Interviewer: A tryptophan in a loop stands out at this site on an Actinomycetes methyltransferase. Here are the sequences, each numbered sequentially along its chain.

Target: MAGVYMPVSRRCGELLYTLVRATRPETVVEFGTSYGISTLYLAAAVRDNGTGHIVTTELSAVKLAAASANLAAAGVAEFVTLLGGDARDTLADVTGPVGFLLLDGWKDLYLPVLRLLEPVLSPGALVLADDLDFPELAGYLAHVRDPRNGYAGVSFPVDDGMELSCRV

Starting nanobody: QVQLVESGGGLVQAGGSLRLSCAASGISFEDVDVGWYRQAPGKERELVAGIDSEFGTTYYADSVKGRFTISRDNAKNTVYLQMNSLKPEDTAVYYCAAEEEGYEFYIYWGQGTQVTVSS

A model of the two together, with the target as the first chain:
Amino acid sequence: MAGVYMPVSRRCGELLYTLVRATRPETVVEFGTSYGISTLYLAAAVRDNGTGHIVTTELSAVKLAAASANLAAAGVAEFVTLLGGDARDTLADVTGPVGFLLLDGWKDLYLPVLRLLEPVLSPGALVLADDLDFPELAGYLAHVRDPRNGYAGVSFPVDDGMELSCRV
Amino acid sequence: QVQLVESGGGLVQAGGSLRLSCAASGISFEDVDVGWYRQAPGKERELVAGIDSEFGTTYYADSVKGRFTISRDNAKNTVYLQMNSLKPEDTAVYYCAAEEEGYEFYIYWGQGTQVTVSS
């Protein structure tokens, strides 16, 4: 699959790897598998931690097939459960504890997906929301930036902007 | 208006071949991921072959790998499915689908073409 390329930036991929290595989560959830490139960085970190598992979800059957092939080619498929369908359905039965959540799917679903997973986020869990240049994220940002909702976080200018939130 | 038109289906004996075509208007196949799906009676629609928009990399279900080939002709805005060594289990309605990613994920479907493989 060397020719299949939908780039997460190298900087973003290295950030994902570093955060998963540091937090050593039992469960990583990724909303928005796409071609599985960010998933590769997450899986490499889980492999190198020696613990953890990734649940990732994607609507597109063609993209899921590509992601499956990429993960197999990289030898990390054993660390990843690929789910096909609407994230509100596919992630409904995730039991956690979820220590790392990547939001990189459809922007108007960031908040619904976060809310679905909040009961199973572990203390100290990190939530990383990618691609902040969309007005649909206003509700999401208001939620995670309100300290009454149990997050401490920061925005920073990797790619099109990212919001990192820590469950407190 | 996006329109996908499949052709090339029909009745064929086991071991035979068919070539399906999907011509598009209103969307460029070089800009979107394209899949061939099939649905047999009483079964769910399944992806059998796909081709991504970025590099033209192809994907196949295990049940058809080595027998089916997807390809794209950007000059004709057409995607093909070459089906060789057909088996009765390949009997289904075959659909071409284009996956457009904008603000929302959306799939454009053709009307389907029947493939029937007799033993």

How do they meet?

Designer: That tryptophan, the target's Trp106, joins Leu59 and Ser60 in a patch touched by the binder's CDR3. CDR1 and CDR2 reach the target's Tyr35 and the helix starting at Ala61. All structures and binding outcomes here are computed, with nothing measured.

Interviewer: What happens with Y59F, E99D and F105T?

Designer: Predicted affinity falls, and no reliable pose emerges. Originally, binder Tyr59 rests on target Ala65 and Ala66, Glu99 hydrogen-bonds to Ser60, and Phe105 covers the Trp106 patch. Each replacement is smaller, so lost reach could contribute.

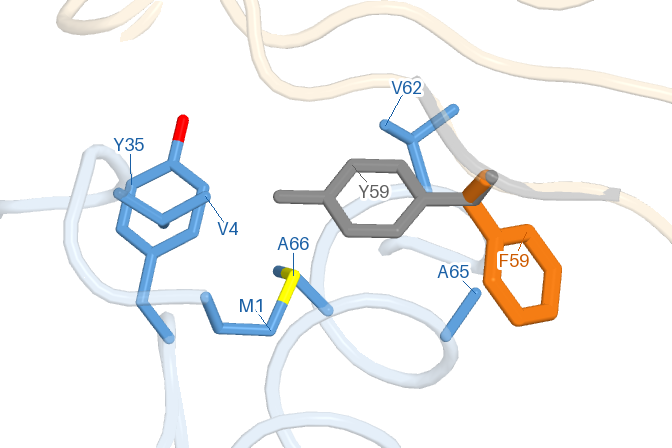
Y59F on the earlier pose near Ala65 and Ala66, with old side chains gray, new ones orange and target residues blue. Throughout, dashed lines are the polar contacts of just the one model drawn; the description keeps to bonds found in a majority of the models.

Interviewer: And D33I, G35E and T57Y?

Designer: They are predicted to impair binding, leaving the placement uncertain. In CDR1, isoleucine cannot keep Asp33's hydrogen bond to target Tyr35, and glutamate may crowd target Val62. CDR2's Thr57 only grazes the target to begin with.

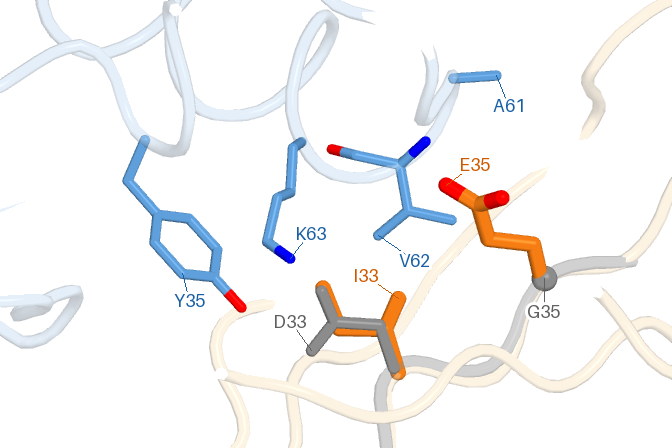
D33I and G35E on the earlier pose, near Tyr35, Val62 and Lys63.

Interviewer: What about F55W in CDR2?

Designer: Predicted affinity rises sharply, making this the current lead. Phenylalanine merely brushes target Gly3, whereas tryptophan lies against Tyr35 and Ile37, probably because its larger ring reaches that hydrophobic surface. Binder Asp33 also gains a salt bridge to target Lys63.

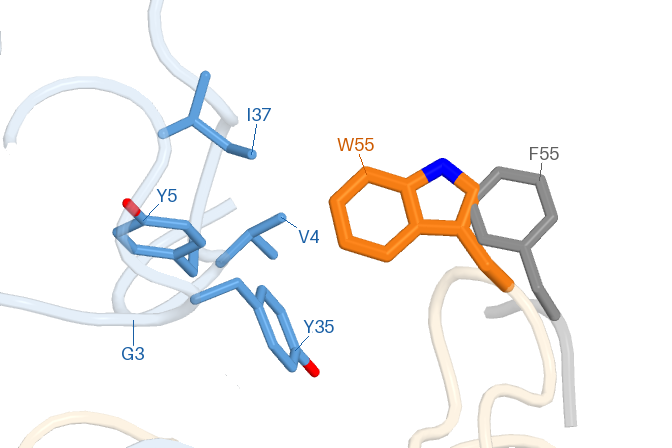
F55W with Gly3, Tyr35 and Ile37.

Interviewer: F105Y in CDR3?

Designer: It is expected to reduce affinity greatly. Phe105 sits against target Leu59, Ser60 and Trp106, but the tyrosine candidate has no dependable pose. Perhaps this arrangement cannot accommodate the hydroxyl.

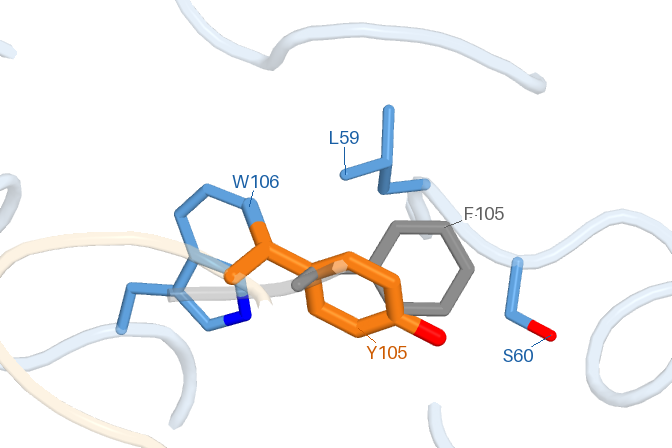
F105Y with Leu59, Ser60 and Trp106.

Interviewer: And E101L together with F105Y?

Designer: The pair is predicted to improve binding, and both carry forward. CDR3's Glu101 gives up its salt bridge to target Lys63, while leucine takes over the Leu59, Ser60 and Trp106 patch. The pose shifts, Tyr105 touches Leu59, and binder Asp33 switches its hydrogen bond from Tyr35 to Ser60. Leucine evidently makes the tyrosine workable, plausibly by supplying the hydrophobic cover itself.

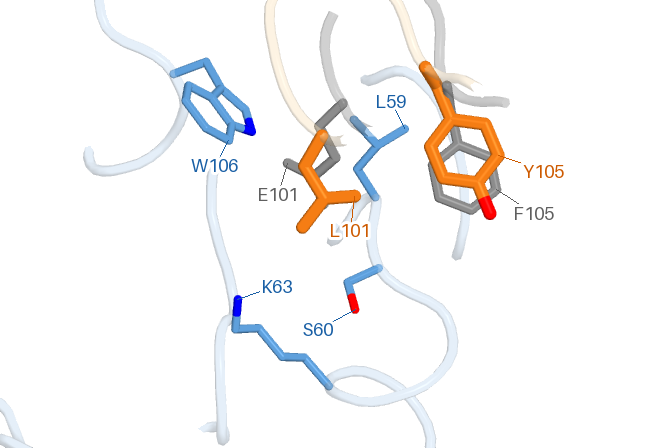
E101L and F105Y near Leu59, Lys63 and Trp106, with the old binder on the new pose.

Interviewer: What do E104N and I107K do?

Designer: Predicted affinity drops steeply, with no trustworthy pose. Neither CDR3 position holds a stable target contact in the current lead, so the contacts don't explain it.

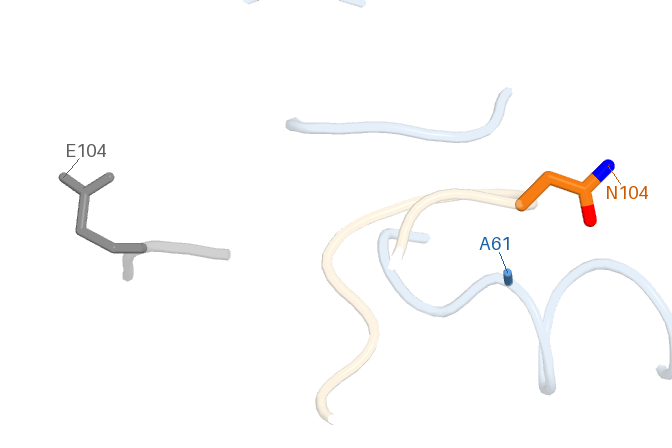
E104N on the earlier pose, with Ala61.

Interviewer: D33Y, W55Q and Y103G?

Designer: These are predicted to impair binding severely, and the pose is unresolved. In the current lead, Asp33 bonds to target Ser60 and Lys63, Trp55 lies along Val4 to Met6 and Tyr35, and CDR3's Tyr103 contacts Arg88, Asp108 and Leu109. A charge and two rings disappear together, so blame cannot be assigned.

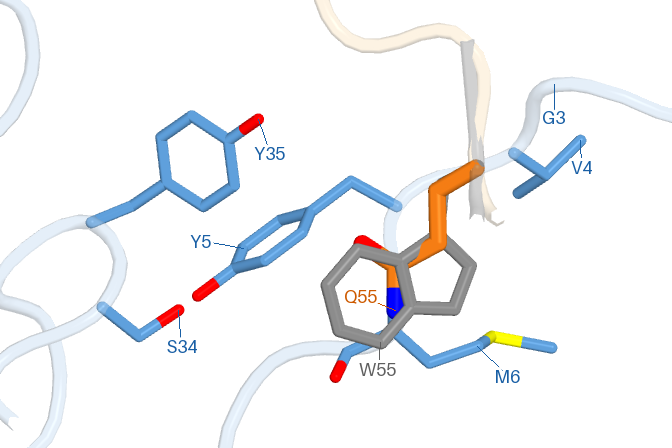
W55Q on the earlier pose, near Val4, Tyr5, Met6 and Tyr35.

Interviewer: How about V34T, E99W and G102K?

Designer: This candidate is expected to enhance affinity and becomes the current lead. Glu99 hydrogen-bonds to target Ser60 and the Ala61 and Val62 backbone; tryptophan instead bonds to Leu59's backbone and spreads across Leu59 through Val62. As the pose shifts, binder Tyr105 gains Phe31 and Asp86, while Trp55 loses Val4 and Met6. Positions 34 and 102 only skim the target, before and after, so Trp99 is the likeliest contributor, though not isolated.

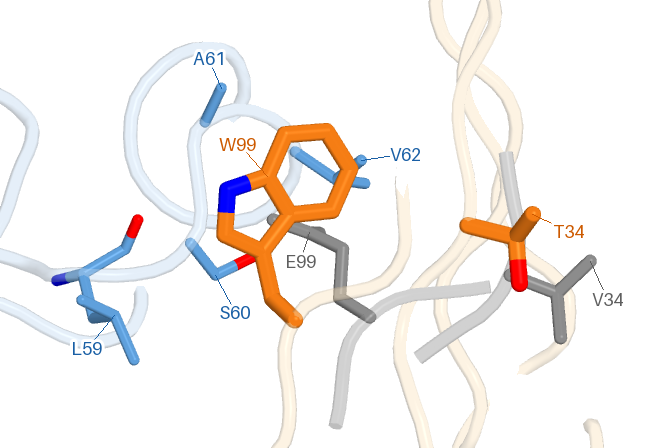
E99W and V34T with Leu59 through Val62.

Interviewer: T57M with W99E?

Designer: Predicted affinity falls a long way. Met57 adds contacts with target Tyr5 and Tyr35, and Glu99 recovers its hydrogen bonds. But position 99 leaves target Leu59, the pose moves, and binder Tyr105 loses Phe31 and Asp86. The ring's coverage seems to outweigh those bonds.

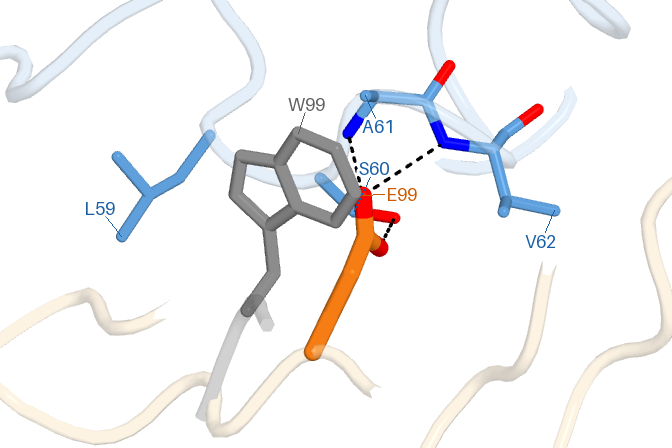
W99E with Leu59 through Val62.

Interviewer: And G56D, T57M and W99E?

Designer: A large loss of affinity is predicted here too. CDR2's Asp56 makes no lasting contact, Met57 touches target Tyr35, and the same Leu59, Phe31 and Asp86 contacts disappear.

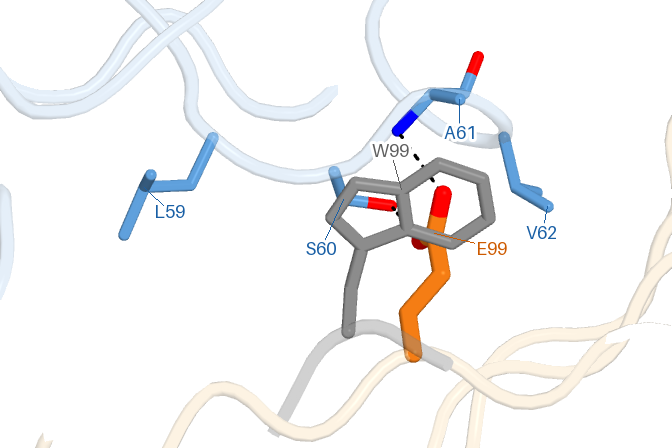
W99E beside Leu59, Ser60, Ala61 and Val62.

Interviewer: G56D by itself?

Designer: Predicted affinity is essentially unchanged, and the current lead stays. Neither glycine nor aspartate engages the target steadily, which probably explains the tolerance.

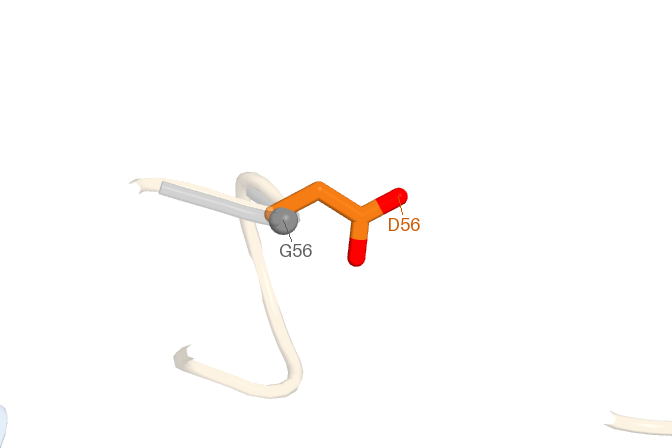
G56D, with no target residue close enough to draw.

Interviewer: G56D with Y103P?

Designer: They are expected to reduce affinity markedly, and no convincing pose forms. Since G56D alone is neutral, suspicion falls on proline. Tyr103 now only grazes target Trp106, so a distorted CDR3 backbone is a plausible cause.

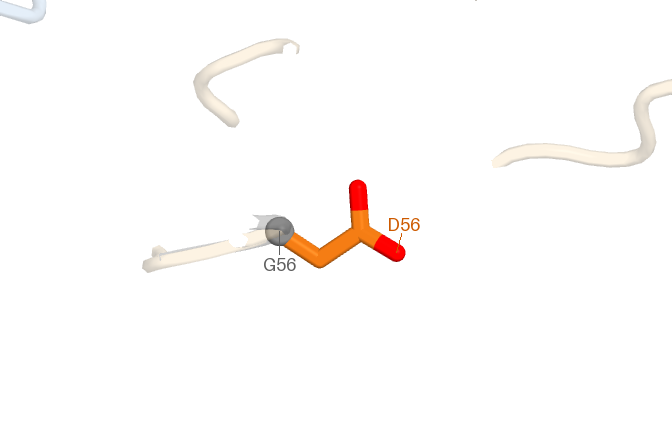
G56D on the earlier pose, with no target residue in range.

Interviewer: G50L, D52I and Y59P, all in CDR2?

Designer: Binding is predicted to be heavily impaired, with the placement in doubt. Isoleucine cannot make Asp52's hydrogen bond to target Tyr35, and proline removes the ring resting on Ala65. Leucine adds bulk where Gly50 just reaches target Val62. Any of them could be responsible.

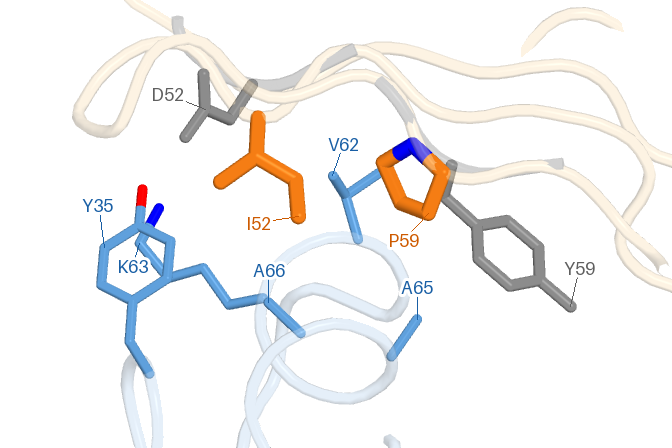
D52I and Y59P on the earlier pose, near Tyr35 and Ala65.

Interviewer: What about G56D with W99E?

Designer: Predicted affinity falls substantially. Asp56 still has no steady partner, Glu99 again trades target Leu59 for polar bonds, and the shifted pose costs binder Asp52 its hydrogen bond to Tyr35. With G56D neutral alone, this points to the loss of Trp99.

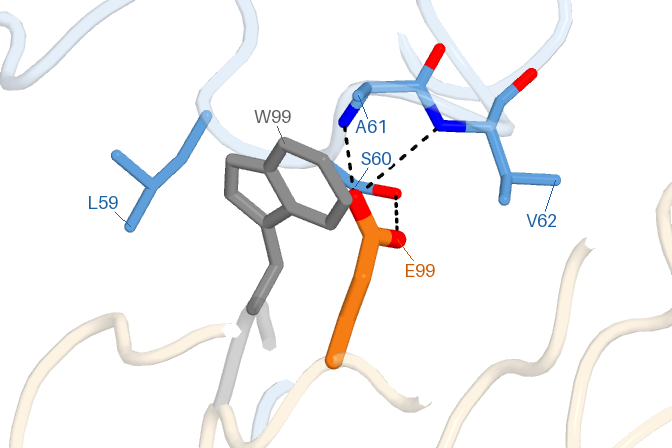
W99E near Leu59 through Val62.

Interviewer: D33N in CDR1?

Designer: This mutation is predicted to impair binding greatly, leaving no reliable pose. Asp33 hydrogen-bonds to target Ser60, touches Val62 and forms a salt bridge with Lys63. Asparagine is similar in size but neutral, which suggests the charge matters.

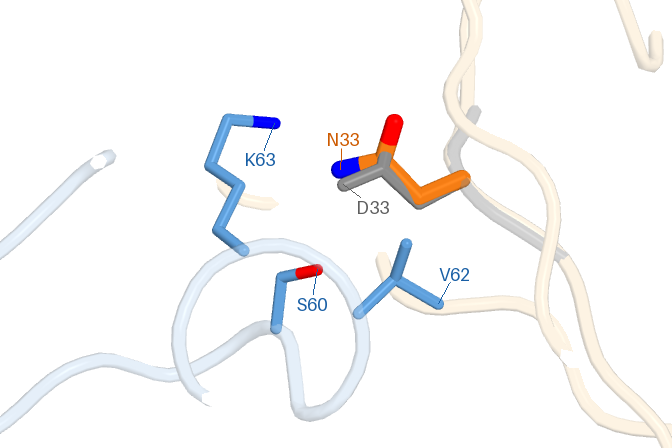
D33N on the earlier pose, with Ser60, Val62 and Lys63.

Interviewer: D33R, L101N and Y106F?

Designer: Expected affinity drops sharply, and the pose is uncertain. Arginine would put a positive charge beside target Lys63, and asparagine replaces leucine's hydrophobic contact with Leu59. The binder's Tyr106 hardly reaches that leucine. Their separate effects are unknown.

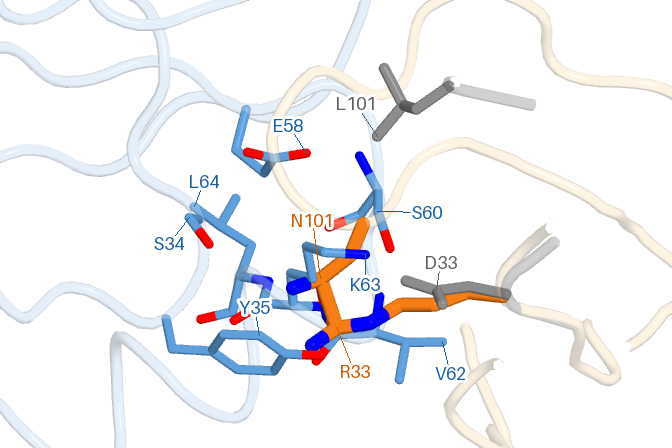
D33R and L101N on the earlier pose, near Ser60, Val62 and Lys63.

Interviewer: T57M with Y103P?

Designer: The pair is expected to reduce affinity severely, without a dependable pose. Thr57 and Tyr103 make little target contact, so proline may again disturb CDR3, though methionine is never tested alone.

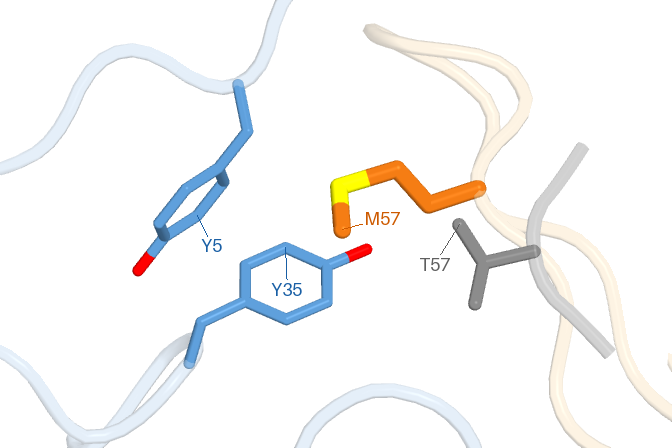
T57M with Tyr5 and Tyr35.

Interviewer: Which candidate is best overall?

Designer: The one carrying V34T, F55W, E99W, E101L, G102K and F105Y. Its modelled interface is confident, and its predicted affinity is far above the starting nanobody's.

Final sequence: QVQLVESGGGLVQAGGSLRLSCAASGISFEDVDTGWYRQAPGKERELVAGIDSEWGTTYYADSVKGRFTISRDNAKNTVYLQMNSLKPEDTAVYYCAAWELKYEYYIYWGQGTQVTVSS

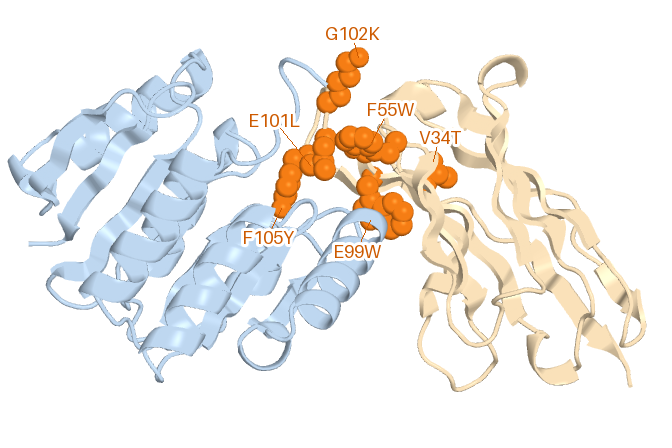
The final complex, with the target pale blue, the binder pale orange and mutated side chains as orange spheres.

Interviewer: What does this target want from a binder?

Designer: The predictions favor hydrophobic CDR3 side chains around target Leu59: Trp99, Leu101, Ile107 and Tyr105. That tyrosine, favored only alongside Leu101, also touches target Phe31, Asp86, Trp106 and Leu109 and hydrogen-bonds to Ala87's backbone.

Around this core, they favor a negatively charged Asp33 facing target Ser60 and Lys63, with binder Asp52 bonding to Tyr35, framework Leu47 on Ala61 and Tyr59 on Ala65. Tryptophan beats phenylalanine at binder position 55, although it is not among the final pose's steady contacts.

They disfavor removing the charge at 33, returning glutamate to 99 and, less certainly, placing proline at 103.